User: The target is a STAS domain protein from Planctomycetota.

Target sequence: MVTTTTQGAVAVLAVDAPLNAESSDALRSAVEALPRIGRPQLVIDLSGVPLIDSAGCEALLDVRDSVCDIGGACCLAGVAPLCRDILWAAGLDEGFDVFQGTKEAVASYAR

Starting nanobody, numbered sequentially: QVQLQESGGGLVEAGGSLRLSCLGSGLVSSIIINGWFRQAPGKEREFVASINSIGGRTNYADSVKGRFTISRDNAKNTVYLQMSSLKPEDTAVYYCAGLTRRLDIVWGQGTQVTVSS

Backbone model:
């Protein structure tokens, strides 16, 4: 459901299910389990997510805000067209940097 | 409260065409994105097409681009999926979906589409 990997200093959290109440809890738990060494650099990989509901939108905001509150950064990767429209309808479309895939998202942190 | 009801499913030969309908009832003005998903036996439900109520922007899965067209008739509270050049791999139960302004998902009960080779 949620898989955590690391590429250098960047944590990649891949969701492989609809982003709803259950998977949102898993996402939050994965973020909370990340090492607290320095300022977190996070990619949420949504390429396996076919649908996002209100709980999913809240979770994305919660994760972004919690990471940014401690000086870190959070971006999205692999957002499918329907999910992009859902995020737009929810007013979240300009609240995240969005990349085509995890490689581009991870590279964004290297400058 | 919004209810969605699919119709138009059936058996069709490969290369054929079929039009699915999704009739909305109740508080249909609350729907901001309409979509079609499908689920083949033993597979997970997958996205097929969507249409926004504002602006009319459409999206299609790569597997159906150029063959399927989603459209909406607001006067009839109906969303259509026109399927052309059908293939056996298009066989599935097709579900109509609606995303409400509150970001809740409403599903229909599904309609079977079977494409014979």
């Amino acid at each position: 459901m949620v898989t955590t990997t690391t590429q250098g200093a960047v944590a990649v959290l891949a969701v492989d299910a609809p982003l709803n109440a259950e998977s949102s809890d898993a996402l939050r738990s994965a973020v909370e389990a990340l090492p607290r060494i320095g300022r977190p650099q996070l990619v949420i990989d949504l390429s396996g997510v076919p649908l996002i509901d209100s709980a999913g939108c809240e979770a994305l905001l919660d994760v972004r805000d919690s990471v940014c509150d401690i000086g870190g950064a959070c971006c999205l990767a692999g957002v499918a067209p329907l999910c992009r429209d859902i995020l737009w309808a929810a007013g979240l479309d300009e609240g995240f940097d969005v990349f085509q895939g995890t490689k581009e998202a991870v590279a964004s942190y290297a400058r | 409260q919004v209810q969605l009801q699919e119709s138009g499913g059936g058996l069709v030969e490969a290369g054929g065409s079929l039009r699915l309908s999704c009739l909305g009832s109740g508080l249909v003005s609350s729907i901001i994105i309409n979509g079609w998903f499908r689920q083949a036996p033993g597979k997970e439900r997958e996205f097929v097409a969507s249409i926004n109520s504002i602006g009319g922007r459409t999206n299609y899965a790569d597997s159906v681009k150029g063959r399927f067209t989603i459209s909406r008739d607001n006067a009839k509270n109906t969303v259509y999926l026109q399927m052309s050049s059908l293939k056996p791999e298009d066989t599935a139960v097709y579900y109509c979906a609606g995303l409400t302004r509150r970001l809740d998902i409403v599903w229909g009960q599904g309609t079977q589409v079977t494409v014979s080779s």

Reply: Every structure and change in binding here is a prediction, not a measurement.

User: The binder's Ile32 in CDR1 grazes target Ala89, and its Asn52 in CDR2 rests on target Asp85. If we swap in I32T+N52P, does it hold on any differently?

Reply: Yes, it is predicted to lose hold badly, with no reliable pose. Proline may distort CDR2, though threonine could also be responsible. The starting design remains the template.

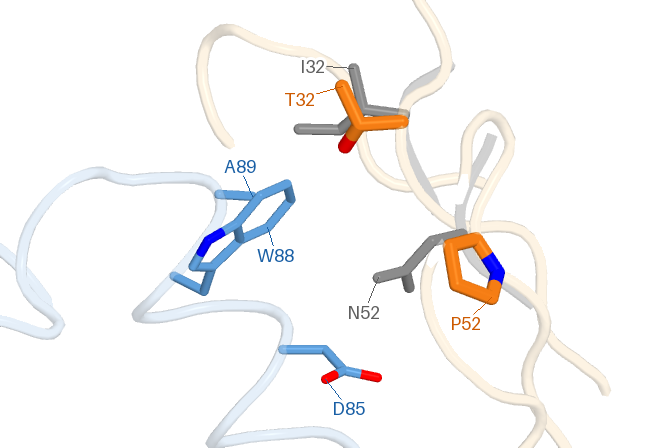
I32T+N52P near target Asp85, Trp88 and Ala89, with old side chains gray, new ones orange and target residues blue. Each close-up shows one of several predicted models, with close polar atoms joined by dashes; some don't hold up in repeat predictions, and the text doesn't count them.

User: Leu99 in CDR3 lies against target Ile86. Suppose L99I were present. Would this be a poorer binder?

Reply: No, a better one by prediction, and it becomes the template. Ile99 touches the same residue, so the contacts don't explain the gain; its branching may fit more snugly.

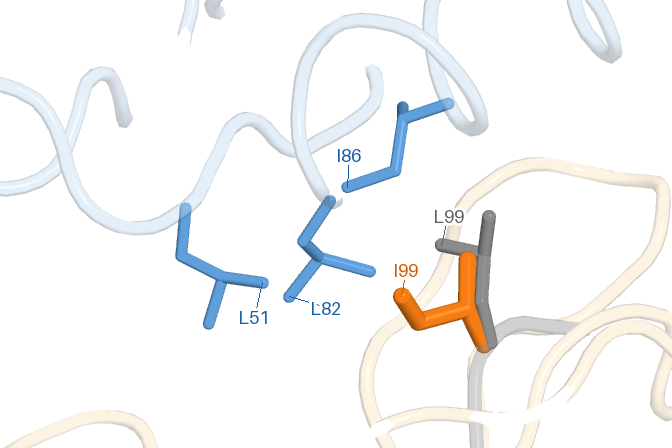
L99I near target Leu51, Leu82 and Ile86.

User: Gly55 in CDR2 has no lasting contact, while Leu103 in CDR3 touches target Ser54, Cys57 and Ala90, pairing backbones with Ser54. Would you expect G55V+L103A to help?

Reply: Yes, it should help, and both carry forward. Val55 meets target Trp88, while Ala103 keeps the backbone hydrogen bond and sits against target Asp53 and Ser54. The binder's Ile32, Ile54 and Asp104 also gain contacts with target Ala89, Trp88 and Ser54, respectively. Added nonpolar cover and a closer-seated CDR3 could both contribute.

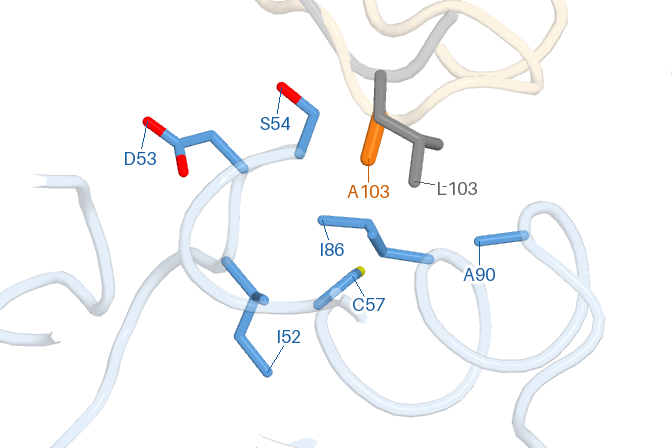
L103A near target Asp53, Ser54, Cys57 and Ala90.

User: The binder's Asn59 in CDR2 touches target Pro81 and hydrogen-bonds to Asp85, and its Ile99 contacts target Ile86. How would you describe the impact of N59R+I99V?

Reply: Negative, the prediction says, so the template stands. Arg59 forms a salt bridge with target Asp85 and a hydrogen bond to Pro81's backbone, while Val99 still reaches Ile86. Valine may fill less space, or arginine may cost more to immobilize than it returns.

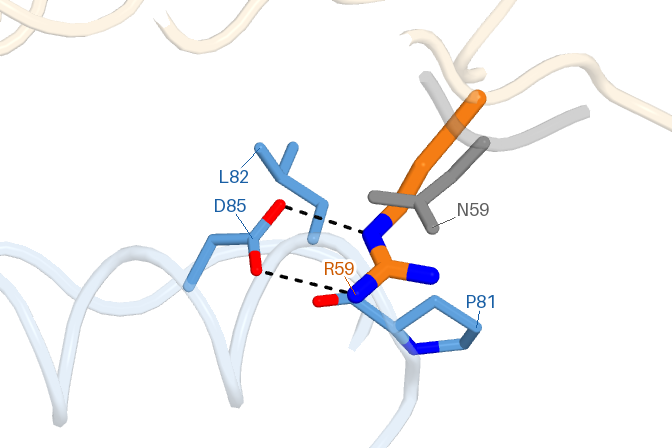
N59R near target Pro81, Leu82 and Asp85.

User: In CDR3, Arg101 skims target Ala89 and Ala90, and Arg102 skims target Ser54. Is R101M+R102W a stronger binder, a weaker one, or no change?

Reply: A much weaker binder, as modelled, so it is dropped. The new residues make the same faint contacts, which leaves the loss unexplained. Loop shape or overall charge might matter.

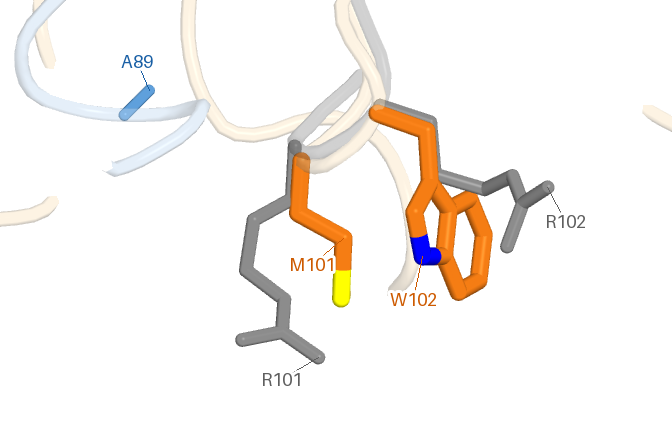
R101M+R102W near target Ala89.

User: Ile33 in CDR1 sits against target Asp85 and Ile86. If I33R were the only difference from the template, would binding remain the same?

Reply: No, it is predicted to fall sharply, and no convincing pose emerges. Despite the nearby aspartate, a long, charged side chain probably cannot fit against target Ile86. The template keeps Ile33.

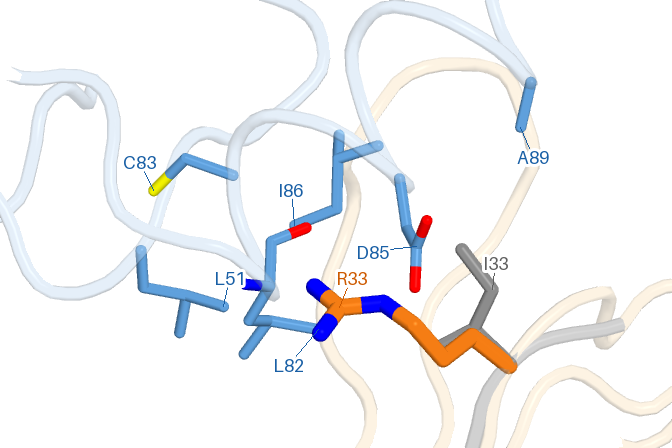
I33R laid onto the template's pose, near target Leu82, Asp85, Ile86 and Ala89.

User: If we swap in I33M at that same contact with target Asp85 and Ile86, does the hold change?

Reply: Yes, the computed hold loosens, so isoleucine stays. Met33 keeps both contacts and the binder's Ser50 settles against target Leu82, but its Ile32 leaves Ala89 and its Asn59 loses the bond to Asp85. Flexible methionine seems to seat the binder differently.

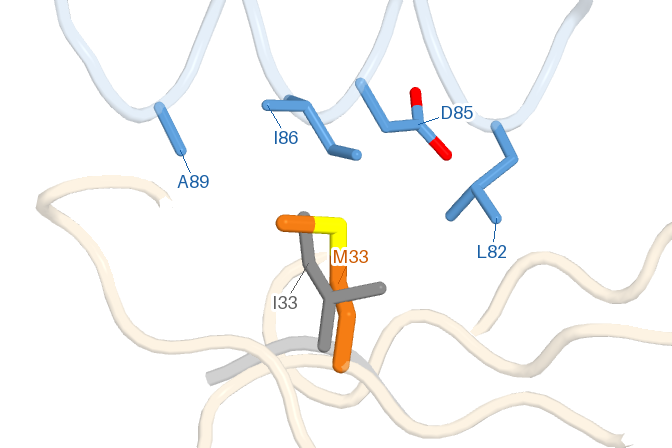
I33M near target Leu82, Asp85, Ile86 and Ala89.

User: Suppose I33L+S50E were present, changing that isoleucine along with Ser50 in CDR2, which only brushes target Leu82. Would this be a poorer binder?

Reply: Yes, far poorer in the prediction, and neither is kept. Leu33 retains the contacts with target Asp85 and Ile86. Glu50 hydrogen-bonds to target Leu82's backbone but puts negative charge beside Asp85, which loses its bond to the binder's Asn59. Repulsion is plausible, though leucine's shape may also hurt.

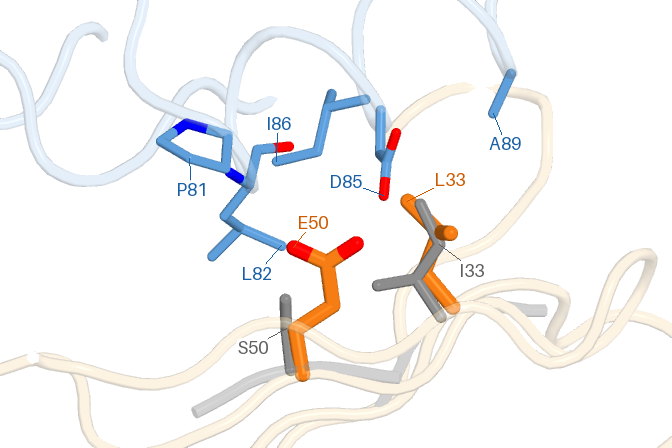
I33L+S50E near target Leu82, Asp85 and Ile86.

User: The binder's Val55 covers target Trp88, and its Ala103 touches target Asp53 and Ser54. Would you expect V55S+A103L to help?

Reply: No, it should hinder engagement, so the template stands. Ser55 loses Trp88, and Leu103 returns to target Cys57 and Ala90, keeping the backbone bond. The binder's Ile32 and Asp104 lose their contacts too. This largely undoes the earlier paired gain, without separating the two positions.

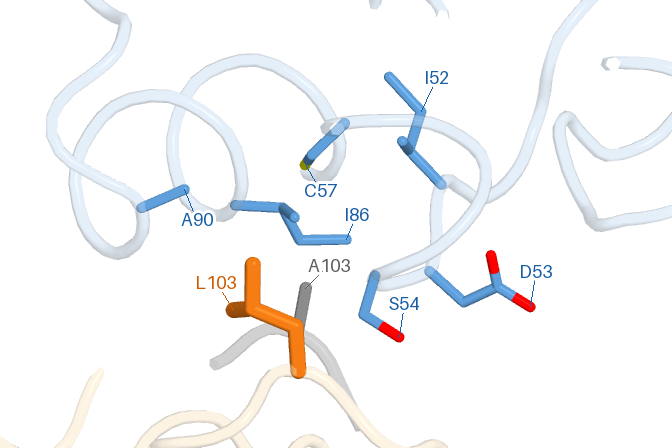
A103L near target Asp53, Ser54, Cys57 and Ala90.

User: In CDR2, Ser50 brushes target Leu82 and Ile54 leans on target Trp88. What is the impact of S50L+I54L?

Reply: Strongly negative, most likely: the model finds no dependable pose, and both are discarded. Either leucine could be the wrong shape for its site, even with nonpolar neighbours.

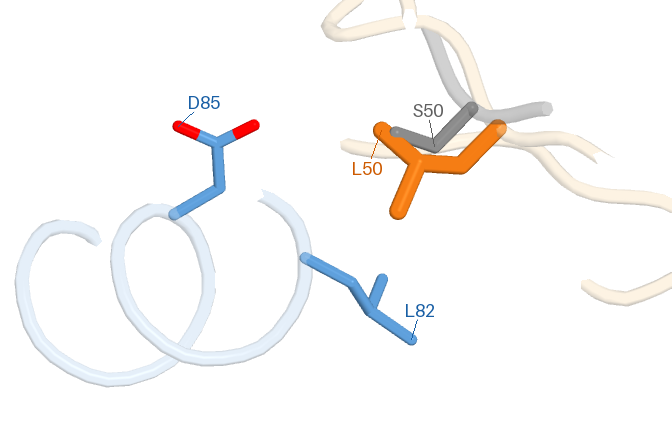
S50L near target Leu82 and Asp85.

User: Ile105 in CDR3 contacts target Leu51 and Asp53. With Ser50 again changed beside target Leu82, is S50N+I105F stronger, weaker or unchanged?

Reply: Weaker, by prediction, so the template stays. Asn50 presses on target Leu82 and hydrogen-bonds to Asp85, while Phe105 adds target Ile86 to the existing contacts. These additions don't explain a loss; crowding by the ring or burial of the polar amide might.

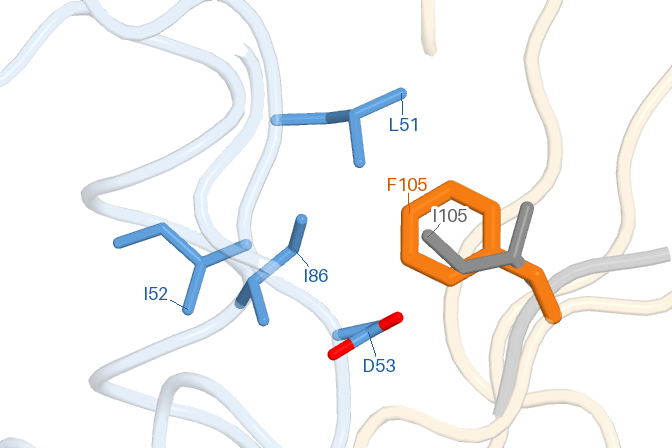
I105F near target Leu51, Asp53 and Ile86.

User: The binder's Arg102 grazes target Ser54, and its Ala103 lies against target Asp53 and Ser54. With R102K+A103H as the only difference, would binding remain the same?

Reply: No, it is expected to decrease greatly, so neither is adopted. Lys102 still grazes Ser54. His103 keeps the backbone bond but trades target Asp53 for Ala89 and Ala90, and the binder's Ile32 and Asp104 lose their contacts. The resemblance to Leu103 suggests that bulk here displaces the loop, though lysine may contribute.

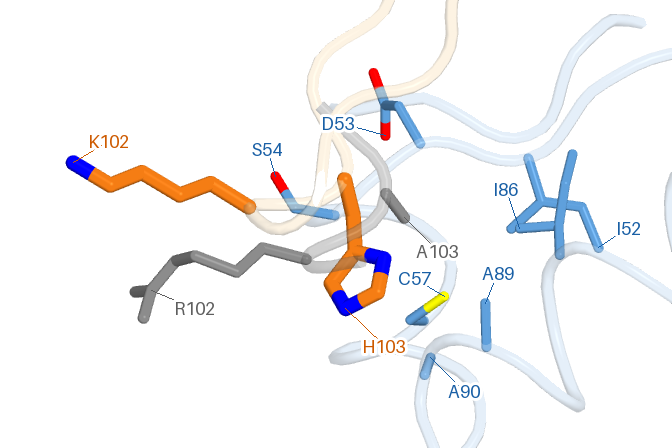
R102K+A103H near target Asp53, Ser54, Ala89 and Ala90.

User: Arg57 in CDR2 forms a salt bridge with target Asp85. If we swap in R57G, does the binder hold on any differently?

Reply: Not really; the predicted hold is about the same, and the template keeps arginine. Gly57 makes no lasting contact, so the bridge apparently adds little, perhaps because water competes for both charges.

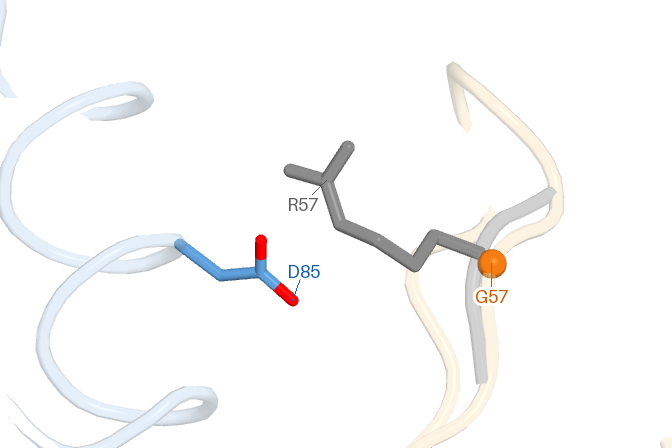
R57G near target Asp85.

User: Suppose S50R+I105V replaced the binder's serine near target Leu82 and its isoleucine on target Leu51 and Asp53. Would this be a poorer binder?

Reply: Yes, a much poorer one as computed, with no credible pose, so it is set aside. Arginine may bury charge against Leu82, or valine may leave Leu51 poorly covered.

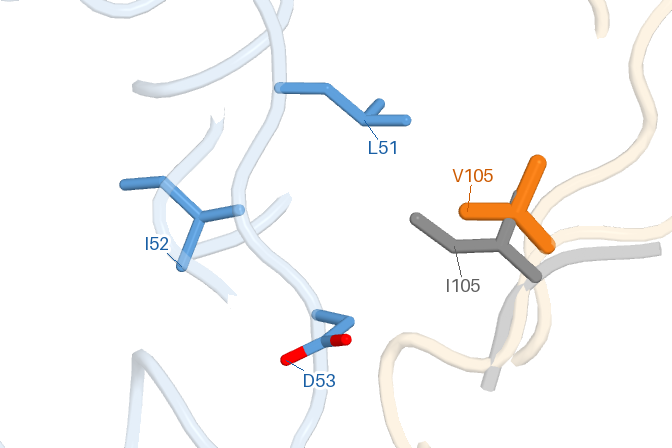
I105V near target Leu51, Ile52 and Asp53.

User: The binder's Ser50 brushes target Leu82, and Asp104 in CDR3 hydrogen-bonds to target Ser54. Would you expect S50F+D104E to help?

Reply: Yes, it should help, and this becomes the template. Phe50 spreads across target Pro81, Leu82 and Asp85, whereas Glu104 only skims Ser54. The binder's Asn52 takes over from Asn59 in hydrogen-bonding to Asp85. The ring plausibly fills a gap, although this pair cannot assign the credit.

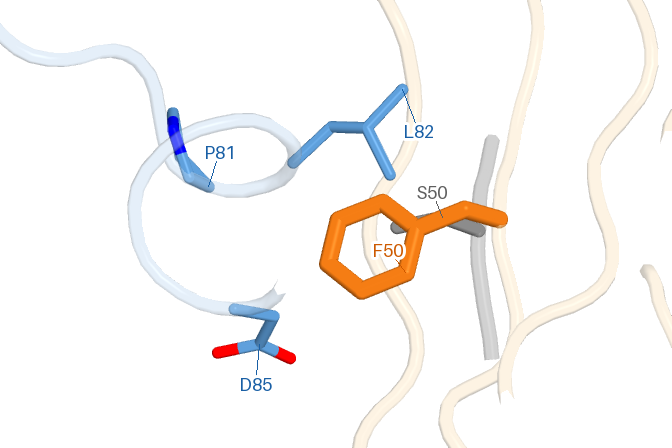
S50F near target Pro81, Leu82 and Asp85.

User: In CDR3, Ile99 touches target Ile86, while Thr100 has no persistent contact. How would you describe the impact of I99Y+T100S?

Reply: Very negative, the prediction says, so the template is unchanged. Tyr99 still touches target Ile86 and Ser100 remains out of contact, but the binder's Ile105 loses target Leu51. Tyrosine may push its neighbour aside, or serine may loosen the loop.

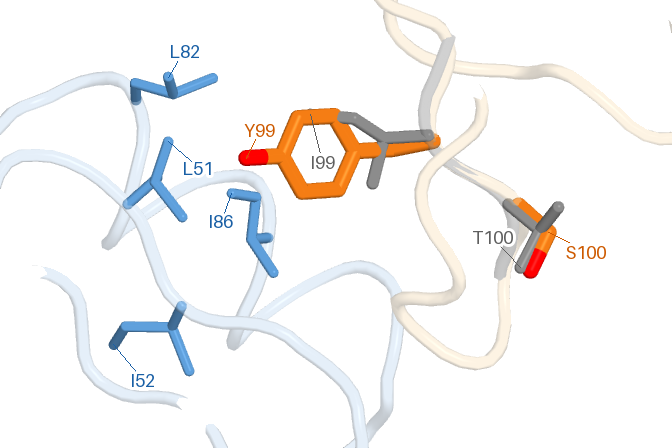
I99Y+T100S near target Leu51, Leu82 and Ile86.

User: The binder's Ile33 still rests on target Asp85 and Ile86. Is I33V stronger, weaker or no change?

Reply: Much weaker, as modelled, so isoleucine remains. Val33 loses target Ile86 and only grazes Leu82 and Asp85, while the binder's Val55 comes off Trp88. Given the methionine result too, this site seems to need both isoleucine's reach and its branching.

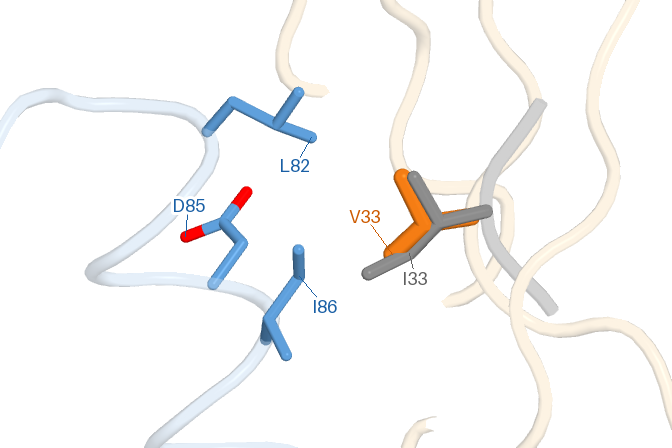
I33V near target Leu82, Asp85 and Ile86.

User: The binder's Phe50 covers target Pro81, Leu82 and Asp85. If F50L were the only difference, would binding remain the same?

Reply: No, it is predicted to drop steeply, with no trustworthy pose, so phenylalanine stays. Leucine also appeared here in an earlier design without a reliable pose, suggesting that the flat ring fits where a forked side chain does not.

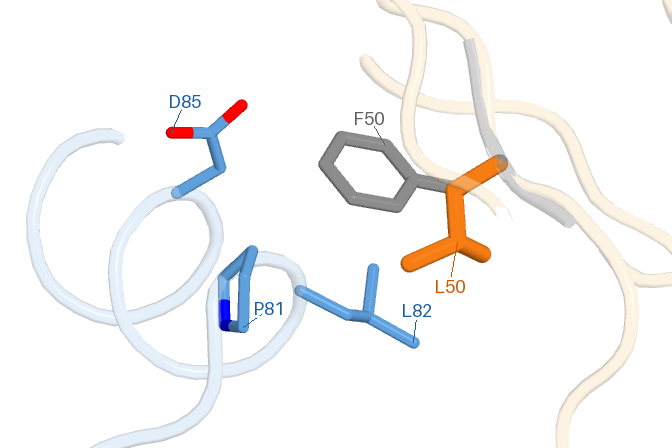
F50L laid onto the template's pose, near target Pro81, Leu82 and Asp85.

User: Which design is best overall, and what does this target want?

Reply: The best carries S50F+G55V+L99I+L103A+D104E. It is predicted to bind far better than the start, with a confidently modelled interface.

Final sequence: QVQLQESGGGLVEAGGSLRLSCLGSGLVSSIIINGWFRQAPGKEREFVAFINSIVGRTNYADSVKGRFTISRDNAKNTVYLQMSSLKPEDTAVYYCAGITRRAEIVWGQGTQVTVSS

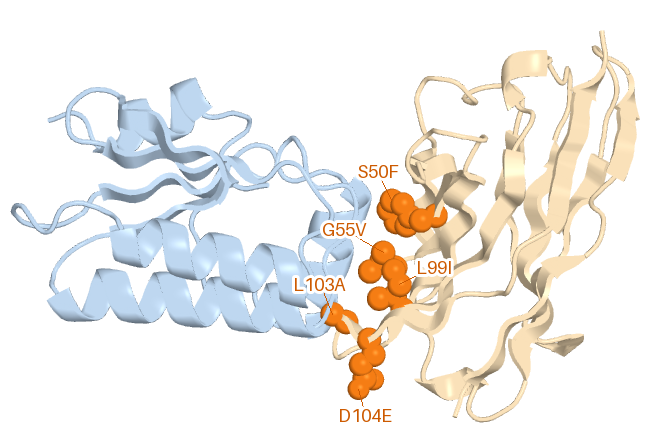
The final complex, with the target pale blue, the binder pale orange and side chains that differ from the start as orange spheres.

The predictions favor closely fitted nonpolar side chains over the target's helical Pro81, Leu82, Ile86 and Trp88 and its loop residue Leu51. On the binder, the best-supported choices are isoleucine at 33 and 99 against target Ile86, and phenylalanine at 50 over Pro81 and Leu82. Binder Ile54 and Val55 cover Trp88, while Ile105 and the untested framework residues Phe37, Phe47 and Trp107 enclose Leu51 and Leu82. A small residue at binder position 103 appears preferable, with its backbone bonded to target Ser54, though that evidence comes from paired substitutions.

The predictions discourage replacing the binder's Ile33, placing leucine at 50 and, less certainly, putting charge at 50, adding bulk at 99 or 103, or removing both CDR3 arginines. Salt bridges to target Asp85 show no clear computed benefit, so side-chain shape appears to be the better guide.